# Reshaping a minibinder against a c-type cytochrome

The target is a c-type cytochrome from Hyphomicrobiales, possibly one domain of a larger protein: MLAISTTAHAAGNAKNGRQKALQCQTCHGLDGLSKLPEAPHIAGQPEPYLIKSMTDFKNGTRQNDMMTFVAKELSDQDIADLAAYYASIELSVTVPKR

The starting design is an 82-residue minibinder: GEERHELQVSPEELEELDNMSDAELKEFLEGLEFTTKSGRTVNSPGLIDSKGRIRIHAEPPYVISPADIKYVRRQIRKARAQ

The two are predicted to dock like this:
């Protein structure tokens, strides 16, 4: 689905990612639709973007009180698995008529 | 409003979008609602890919930029050429 802007990242396992997402769901939802105003919707986002975002929180390049703390506990495989899971989430769309 | 359960934009809708002004296209892309299998719905901007499918675009600041418009127009034209 996603047109890949980079091919350098190892593929994650979405099934394993779903299990790991249980610790993320309070803020981002298990379905990837944010439950908090400050947490972005991440359902169906490009897999490389999700990897980069979590990696940046882990290494401190990107800072947020909660995500920096959470991301430091994630291994590179955890990040790959979570990215695979959230990127795989299917959405439907409604277009309001004018 | 019209409800759509699939993200695929029809050839007729692609033609309509291709004929919109930048302002009209921006308003269309920013007016979308997305629903998950769990039934949760959010309003979020979207983009259109080269296969003519709508994708959620929830990167901050959650608006459609001029660069996004250029991207989407290119994708619409690619999708129409298929």
């Amino acid at each position: 689905m996603l047109a890949i802007s980079t091919t350098a990242h190892a593929a994650g396992n979405a099934k394993n990612g779903r299990q790991k997402a249980l610790q993320c769901q309070t803020c981002h939802g298990l379905d990837g639709l944010s439950k908090l105003p400050e947490a972005p919707h991440i359902a169906g986002q490009p897999e490389p973007y999700l990897i980069k975002s979590m990696t940046d929180f882990k290494n401190g390049t990107r800072q947020n009180d909660m995500m920096t703390f959470v991301a430091k506990e994630l291994s590179d495989q955890d990040i790959a698995d979570l990215a695979a899971y959230y990127a795989s989430i299917e959405l439907s769309v409604t277009v309001p008529k004018r | 409003g019209e409800e759509r359960h699939e993200l695929q934009v029809s050839p007729e809708e692609l033609e309509e979008l291709d004929n919109m002004s930048d302002a009209e296209l921006k308003e269309f892309l920013e007016g979308l609602e997305f629903t998950t299998k769990s039934g949760r719905t959010v309003n979020s901007p979207g983009l259109i890919d080269s296969k003519g499918r709508i994708r959620i675009h929830a990167e901050p600041p959650y608006v459609i930029s001029p660069a996004d418009i250029k991207y989407v127009r290119r994708q619409i034209r690619k999708a129409r050429a298929q």

The site includes the target's short Ser92–Thr94 strand, flanked by Leu91 and Val95, along with loop residues Asp31, Leu33 and His41 and helical Tyr49. The binder lays its first strand alongside the target's and reaches the loops with neighbouring segments. Every structure and binding effect here comes from computation, not experiment.

## T36V

If T36V went into the binder, would the complex be more or less stable? More stable, by prediction. Binder Thr36 hydrogen-bonds to target Asp31 and touches Leu33. Valine gives up the bond but still touches both, so a similarly shaped, nonpolar side chain probably suits the spot beside Leu33. This variant becomes the current lead.

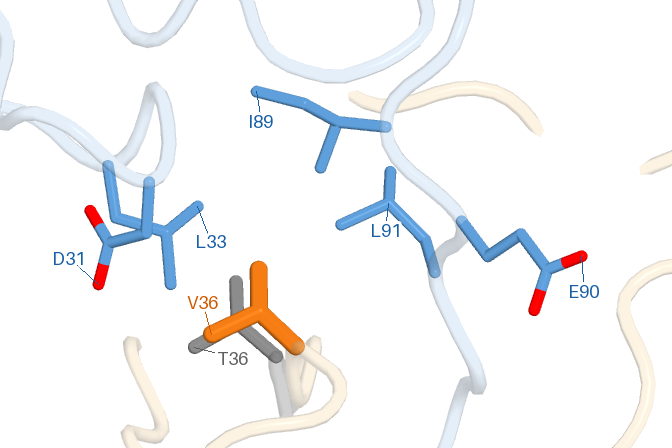
T36V near target Asp31 and Leu33, with the old side chain gray, the new one orange and target residues blue. Dashes in these pictures mark polar contacts in a single prediction; some don't hold up in repeat predictions, and the text doesn't count them.

## T35D/A58W

Does T35D/A58W reduce the binder's affinity? Yes, it is predicted to. Asp35 preserves the backbone pairing with target Ser92, and Trp58 extends alanine's contact with target Gln45 to Pro46 and Tyr49. However, hydrogen bonds to Gln45 and Tyr49 disappear elsewhere, perhaps because the large ring displaces its loop. Neither mutation is kept.

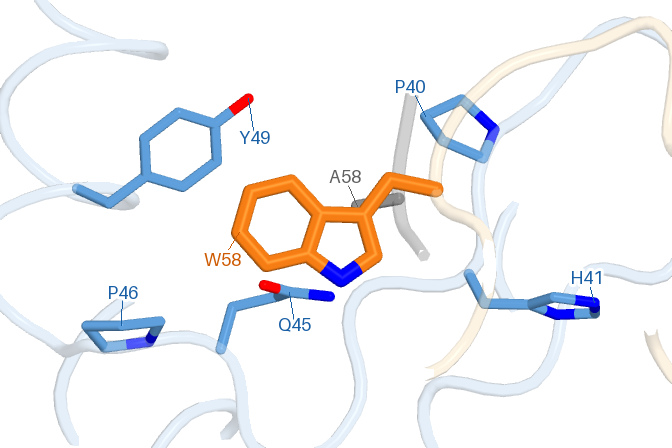
A58W beside target Gln45, Pro46 and Tyr49.

## L7N/P60H

Does L7N/P60H weaken binding? No, computed affinity seems to increase. Asn7 only brushes the target strand where leucine rested against Ser92 and Val93. His60, though, hydrogen-bonds to the backbone of target Glu38, where proline made no lasting contact. That bond may outweigh the loss, but neither mutation is tested alone. Both join the current lead.

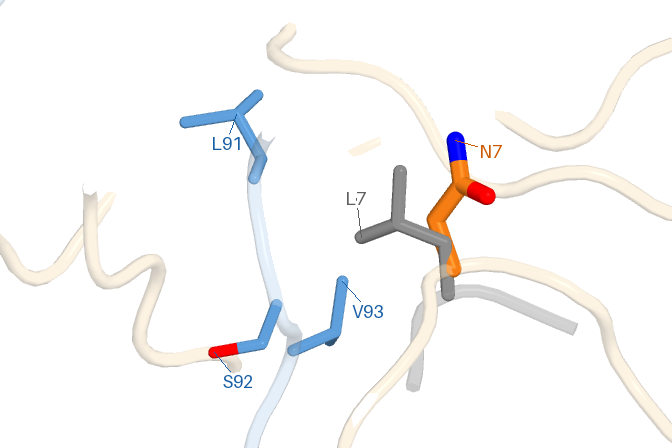
L7N beside target Leu91, Ser92 and Val93.

## F28W/R40L/H60G

If the binder carried F28W/R40L/H60G, would binding get stronger? No, it is predicted to weaken sharply, with no reliable placement on the target. In the current lead, Phe28 touches target Val95, Arg40 forms a salt bridge with target Asp31, and His60 bonds to target Glu38. Leucine and glycine cannot supply those side-chain bonds, though blame cannot be apportioned.

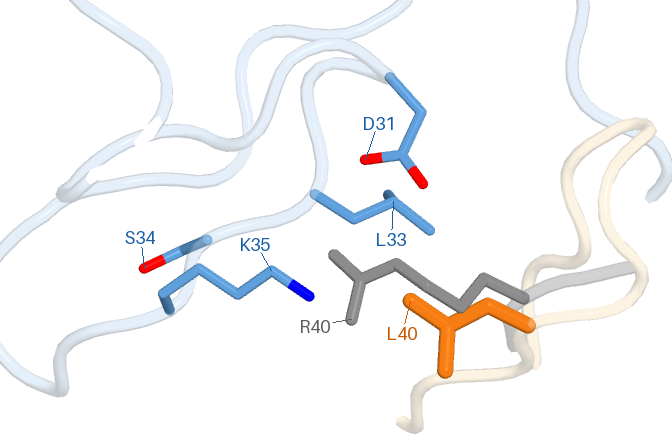
R40L near target Asp31 and Leu33.

## R4F/F28Y

Does R4F/F28Y make the binder bind better? No, modelled binding stays about the same. Arg4 only grazes the target strand, and Phe4 finds no lasting partner. Tyr28 keeps phenylalanine's contact with target Val95 and adds Pro96, suggesting that either ring fits. The current lead is unchanged.

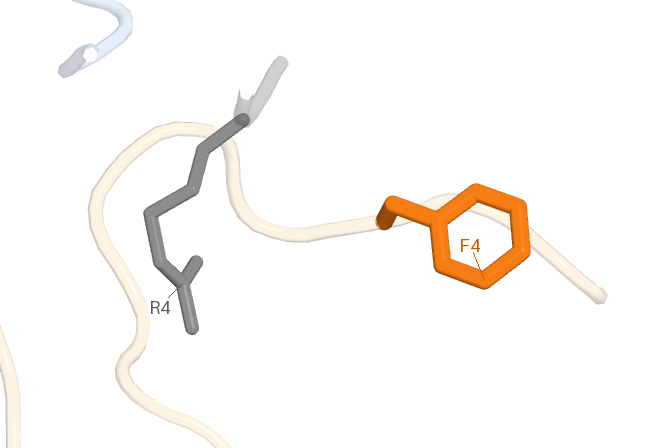
R4F, with the old binder laid onto the new pose and no target residue close enough to draw.

## S38L/R40K/E59D

With S38L/R40K/E59D, would the complex be more or less stable? Much less stable, by prediction, and its arrangement becomes uncertain. Binder Ser38 lies near target Asp31, and Glu59 touches target Tyr49. Lysine retains Arg40's charge but may not bridge Asp31 and the Leu33 backbone as arginine does. The other two mutations could equally be responsible.

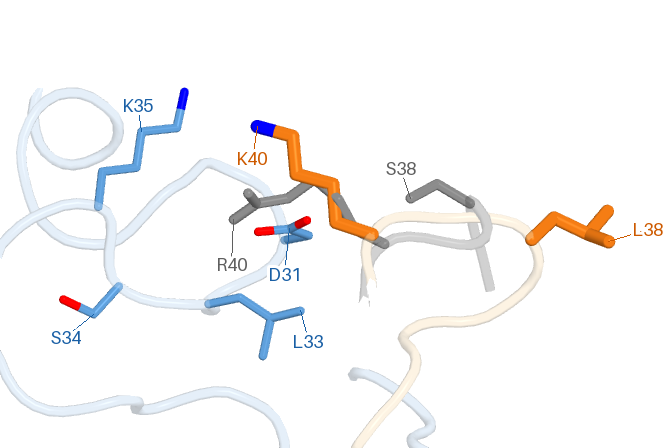
R40K and S38L near target Asp31 and Leu33.

## S38I/N43Q

Does S38I/N43Q reduce affinity? Yes, the predicted drop is large, and no dependable binding arrangement emerges. Ser38 only skims target Asp31, and Asn43 has no consistent target contact, so lost contacts explain little. Branched isoleucine might distort the short loop between binder Val36 and Arg40.

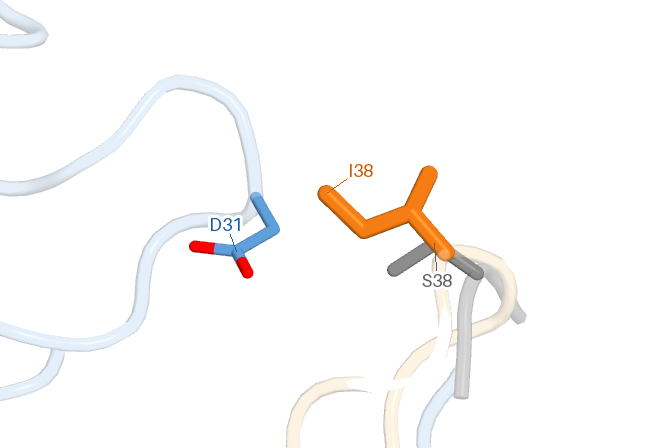
S38I beside target Asp31.

## V42R/S44R/A58P

Does V42R/S44R/A58P lower affinity? Yes, computed affinity seems to fall steeply, leaving the binder's position unresolved. Val42 nestles against target Leu33 and His41, Ser44 grazes His41, and Ala58 touches target Gln45. Two long, charged arginines may crowd this patch, or proline may bend its loop unfavorably.

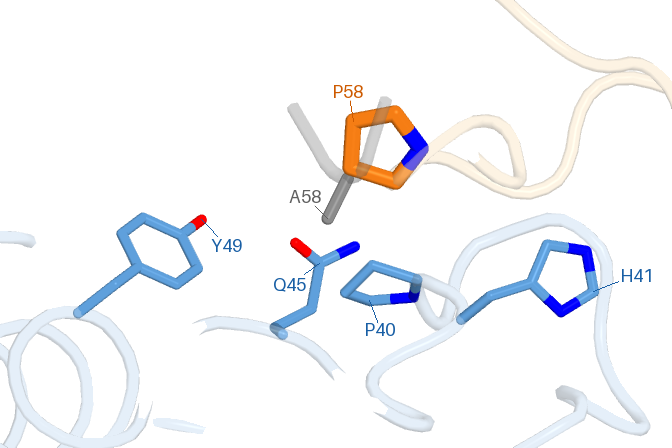
A58P near target His41, Gln45 and Tyr49.

## E13L/I56P

If the binder carried E13L/I56P, would binding get stronger? Yes, it is expected to. Neither residue at position 13 holds a target contact here. Pro56 keeps isoleucine's contacts with target His41 and Leu91 and its backbone bond to Gln45, while binder His5 gains a backbone bond with target Val93. Proline may fix a useful shape, though its contribution is not isolated. Both mutations enter the current lead.

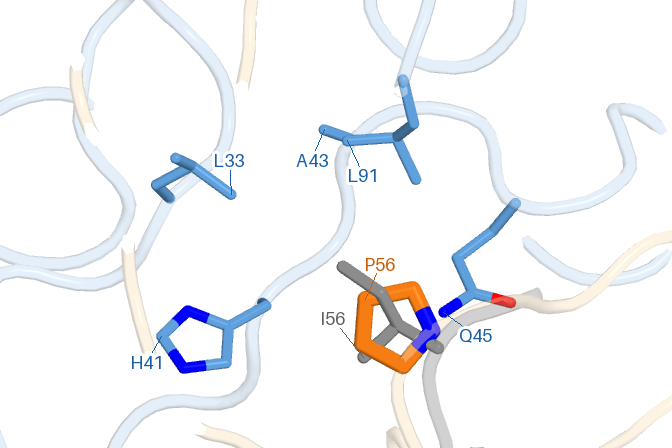
I56P among target His41, Gln45 and Leu91.

## R40I

Does R40I make the binder bind better? No, it is predicted to bind far worse, with no credible docking. Isoleucine can form neither arginine's salt bridge with target Asp31 nor its hydrogen bond to the Leu33 backbone. This single mutation suggests that nonpolar bulk cannot replace those polar links.

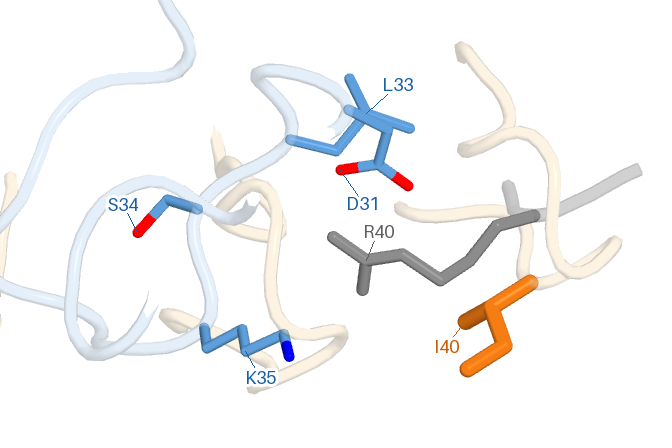
R40I near target Asp31 and Leu33, with the variant laid onto the earlier design's pose.

## N7R/E33F/Y62W

If N7R/E33F/Y62W went in, would the complex be more or less stable? About equally stable, as modelled. Arg7 reaches the backbone of target Gly44, but binder Arg55 loses its bond there. Phe33 retains the backbone pairing with target Thr94. Trp62 trades tyrosine's bond to the backbone of target Glu38 for one to Pro37. The exchanges appear to cancel, and none is kept.

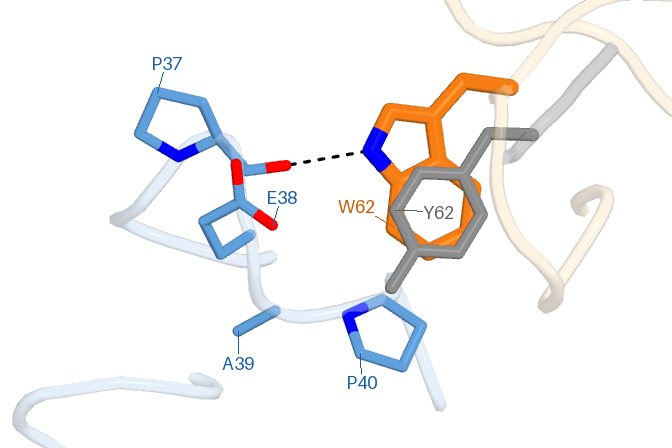
Y62W beside target Pro37, Glu38, Ala39 and Pro40.

## E16N/P56S

Does E16N/P56S reduce affinity? Yes, according to the prediction. Asn16 loses glutamate's faint contact with target Arg98. Ser56 adds hydrogen bonds to target His41 and Gln45 but gives up proline's snug fit against His41 and Leu91, and binder His5 loses its bond with target Val93. The added bonds apparently do not compensate, so the current lead stands.

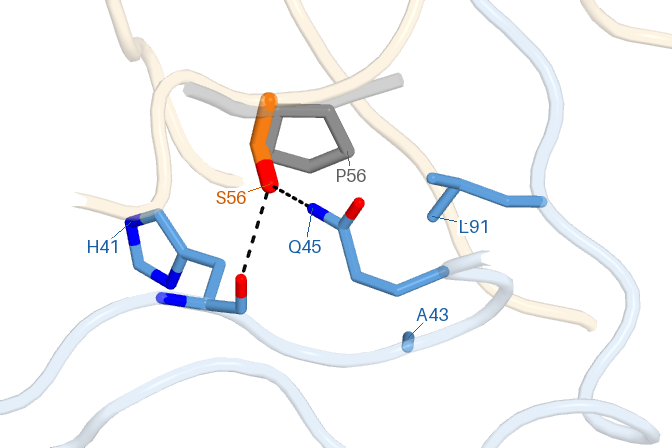
P56S among target His41, Gln45 and Leu91.

## R40E

Does R40E weaken binding? Yes, modelled affinity seems to decrease greatly. Glutamate hardly meets target Asp31 and Leu33, losing both the salt bridge and the hydrogen bond. It also brings a negative charge toward Asp31. Together with R40I, this points to a need for a positive hydrogen-bond donor.

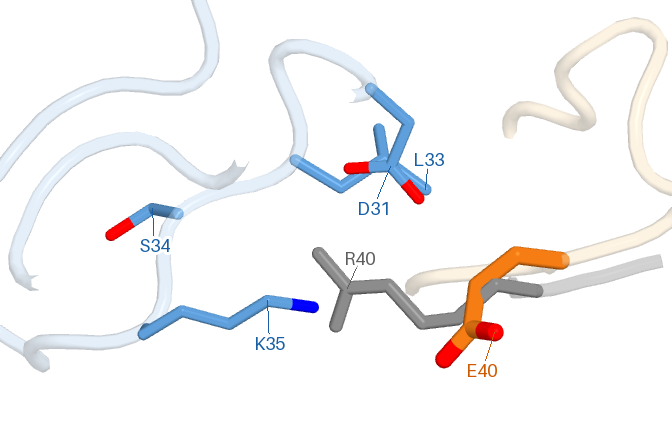
R40E near target Asp31 and Leu33.

## V36Y

If the binder carried V36Y, would binding get stronger? No, it is expected to weaken severely, and the complex has no trustworthy structure. Valine fits against target Asp31 and Leu33, as the similarly sized threonine did. Tyrosine's ring is probably too large for that space.

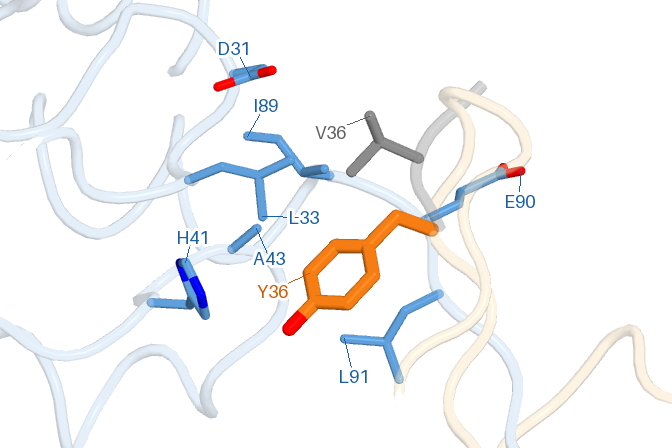
V36Y near target Asp31, Leu33 and Leu91.

## F34Q/Y62L

Does F34Q/Y62L improve binding? No, predicted binding is far worse, without a well-defined docking. Phe34 covers target Leu91 and Val93, a greasy surface that polar glutamine should suit poorly. Leucine also lacks the hydroxyl with which Tyr62 can bond to the backbone of target Glu38. Either loss could matter.

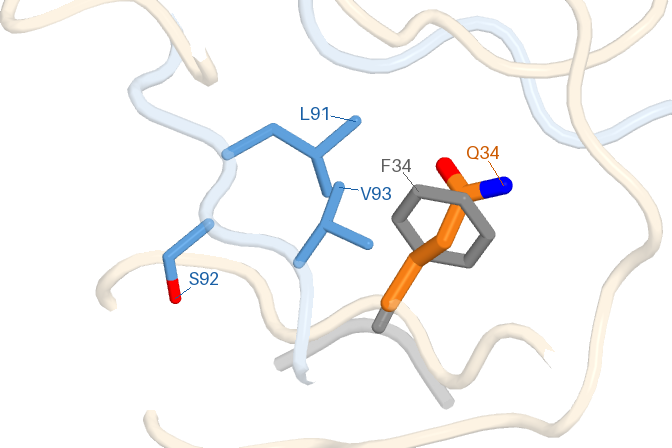
F34Q beside target Leu91, Ser92 and Val93.

## P56A

With P56A, would the complex be more or less stable? Less stable, the computation suggests. Alanine keeps the contact with target His41 and the backbone bond to Gln45 but no longer reaches Leu91. As with serine, the side chain seems too small to span the gap, so proline stays.

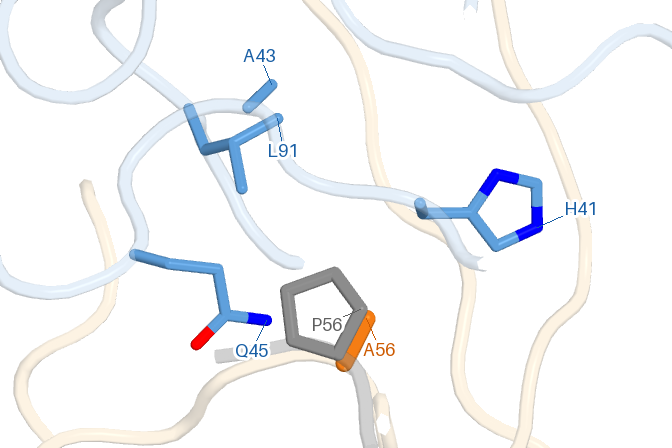
P56A among target His41, Gln45 and Leu91.

## H57Q

Does H57Q reduce affinity? No, it is predicted to raise it. Neither histidine nor glutamine at this binder loop position makes lasting contact with the target, so the contacts do not explain the gain. The variant becomes the current lead.

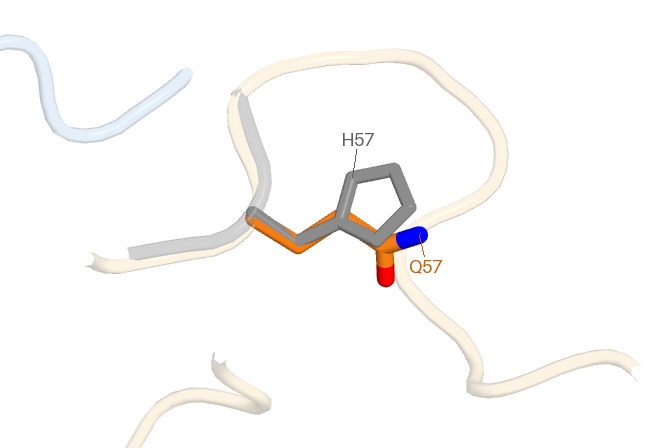
H57Q, with no target residue close enough to draw.

## P56K

Does P56K lower affinity? Yes, computed affinity seems to drop a long way. Lysine still touches target Leu91 but loses His41 and the bond to Gln45. Nearby, binder Arg55 leaves target Gln45 and Pro46, and binder Glu59 loses its salt bridge with target Arg62. A long, charged side chain probably pushes this segment out of place.

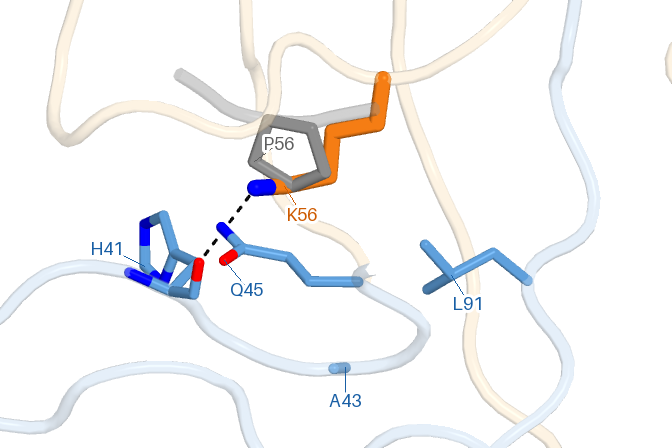
P56K among target His41, Gln45 and Leu91.

## E3R/R4L/E33R

If the binder carried E3R/R4L/E33R, would binding get stronger? Yes, by prediction. Positions 3 and 4 have no stable target contacts beforehand. Arg3 merely skims the target strand, but Leu4 pairs its backbone with target Val93 and lies against Val93 and Val95. Arg33 keeps the pairing with target Thr94. Binder Glu2 and Asn7 gain bonds to the backbones of target Val95 and Leu91. The binder's N-terminal segment seems to settle along the strand, though no single mutation can be credited. All three are kept.

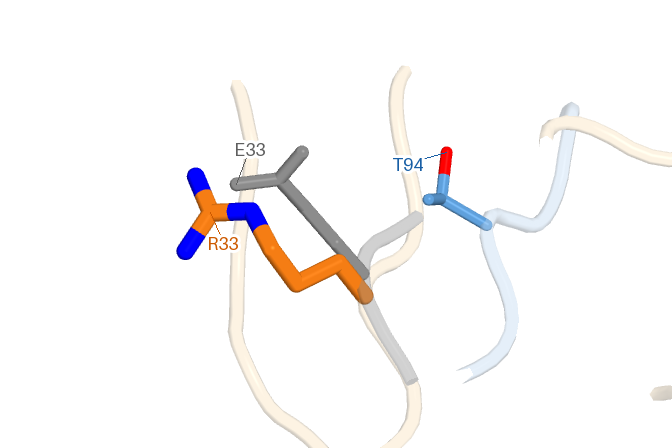
E33R beside target Thr94.

## What the target wants

The best design carries E3R/R4L/L7N/E13L/E33R/T36V/I56P/H57Q/P60H and is predicted to bind far better than the start, with a confidently modelled interface: GERLHENQVSPELLEELDNMSDAELKEFLEGLRFTVKSGRTVNSPGLIDSKGRIRPQAEHPYVISPADIKYVRRQIRKARAQ

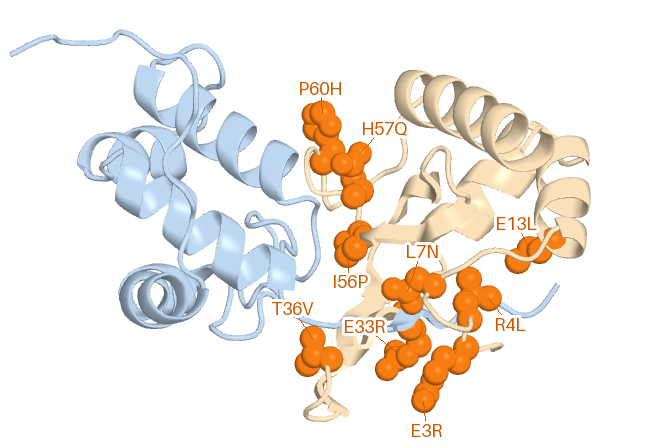
The final complex, with the target pale blue, the binder pale orange and side chains that differ from the start as orange spheres.

The predictions favor backbone pairing along the target's Ser92–Val95 stretch, supplied by binder positions 2, 4, 33 and 35. Position 33 keeps its pairing with very different side chains. Nonpolar binder residues, including Leu4, Phe28, Leu32, Phe34 and Ile54, cover target Leu91, Val93 and Val95.

At target Asp31 and Leu33, the predictions favor arginine at binder position 40, with compact valines at 36 and 42. Position 56 does best with a compact nonpolar residue that touches both target His41 and Leu91, as proline does. At the edges, binder Glu59 pairs with target Arg62, Glu2 and Glu16 pair with target Arg98, and Tyr62 bonds to the target's Pro37–Glu38 backbone.

The predictions argue against replacing Arg40, putting a large ring at 36, or making 56 very small or long and charged. Bulky residues at 38, arginine at 42 and a polar residue at 34 are also suspect, though they appear only alongside other mutations.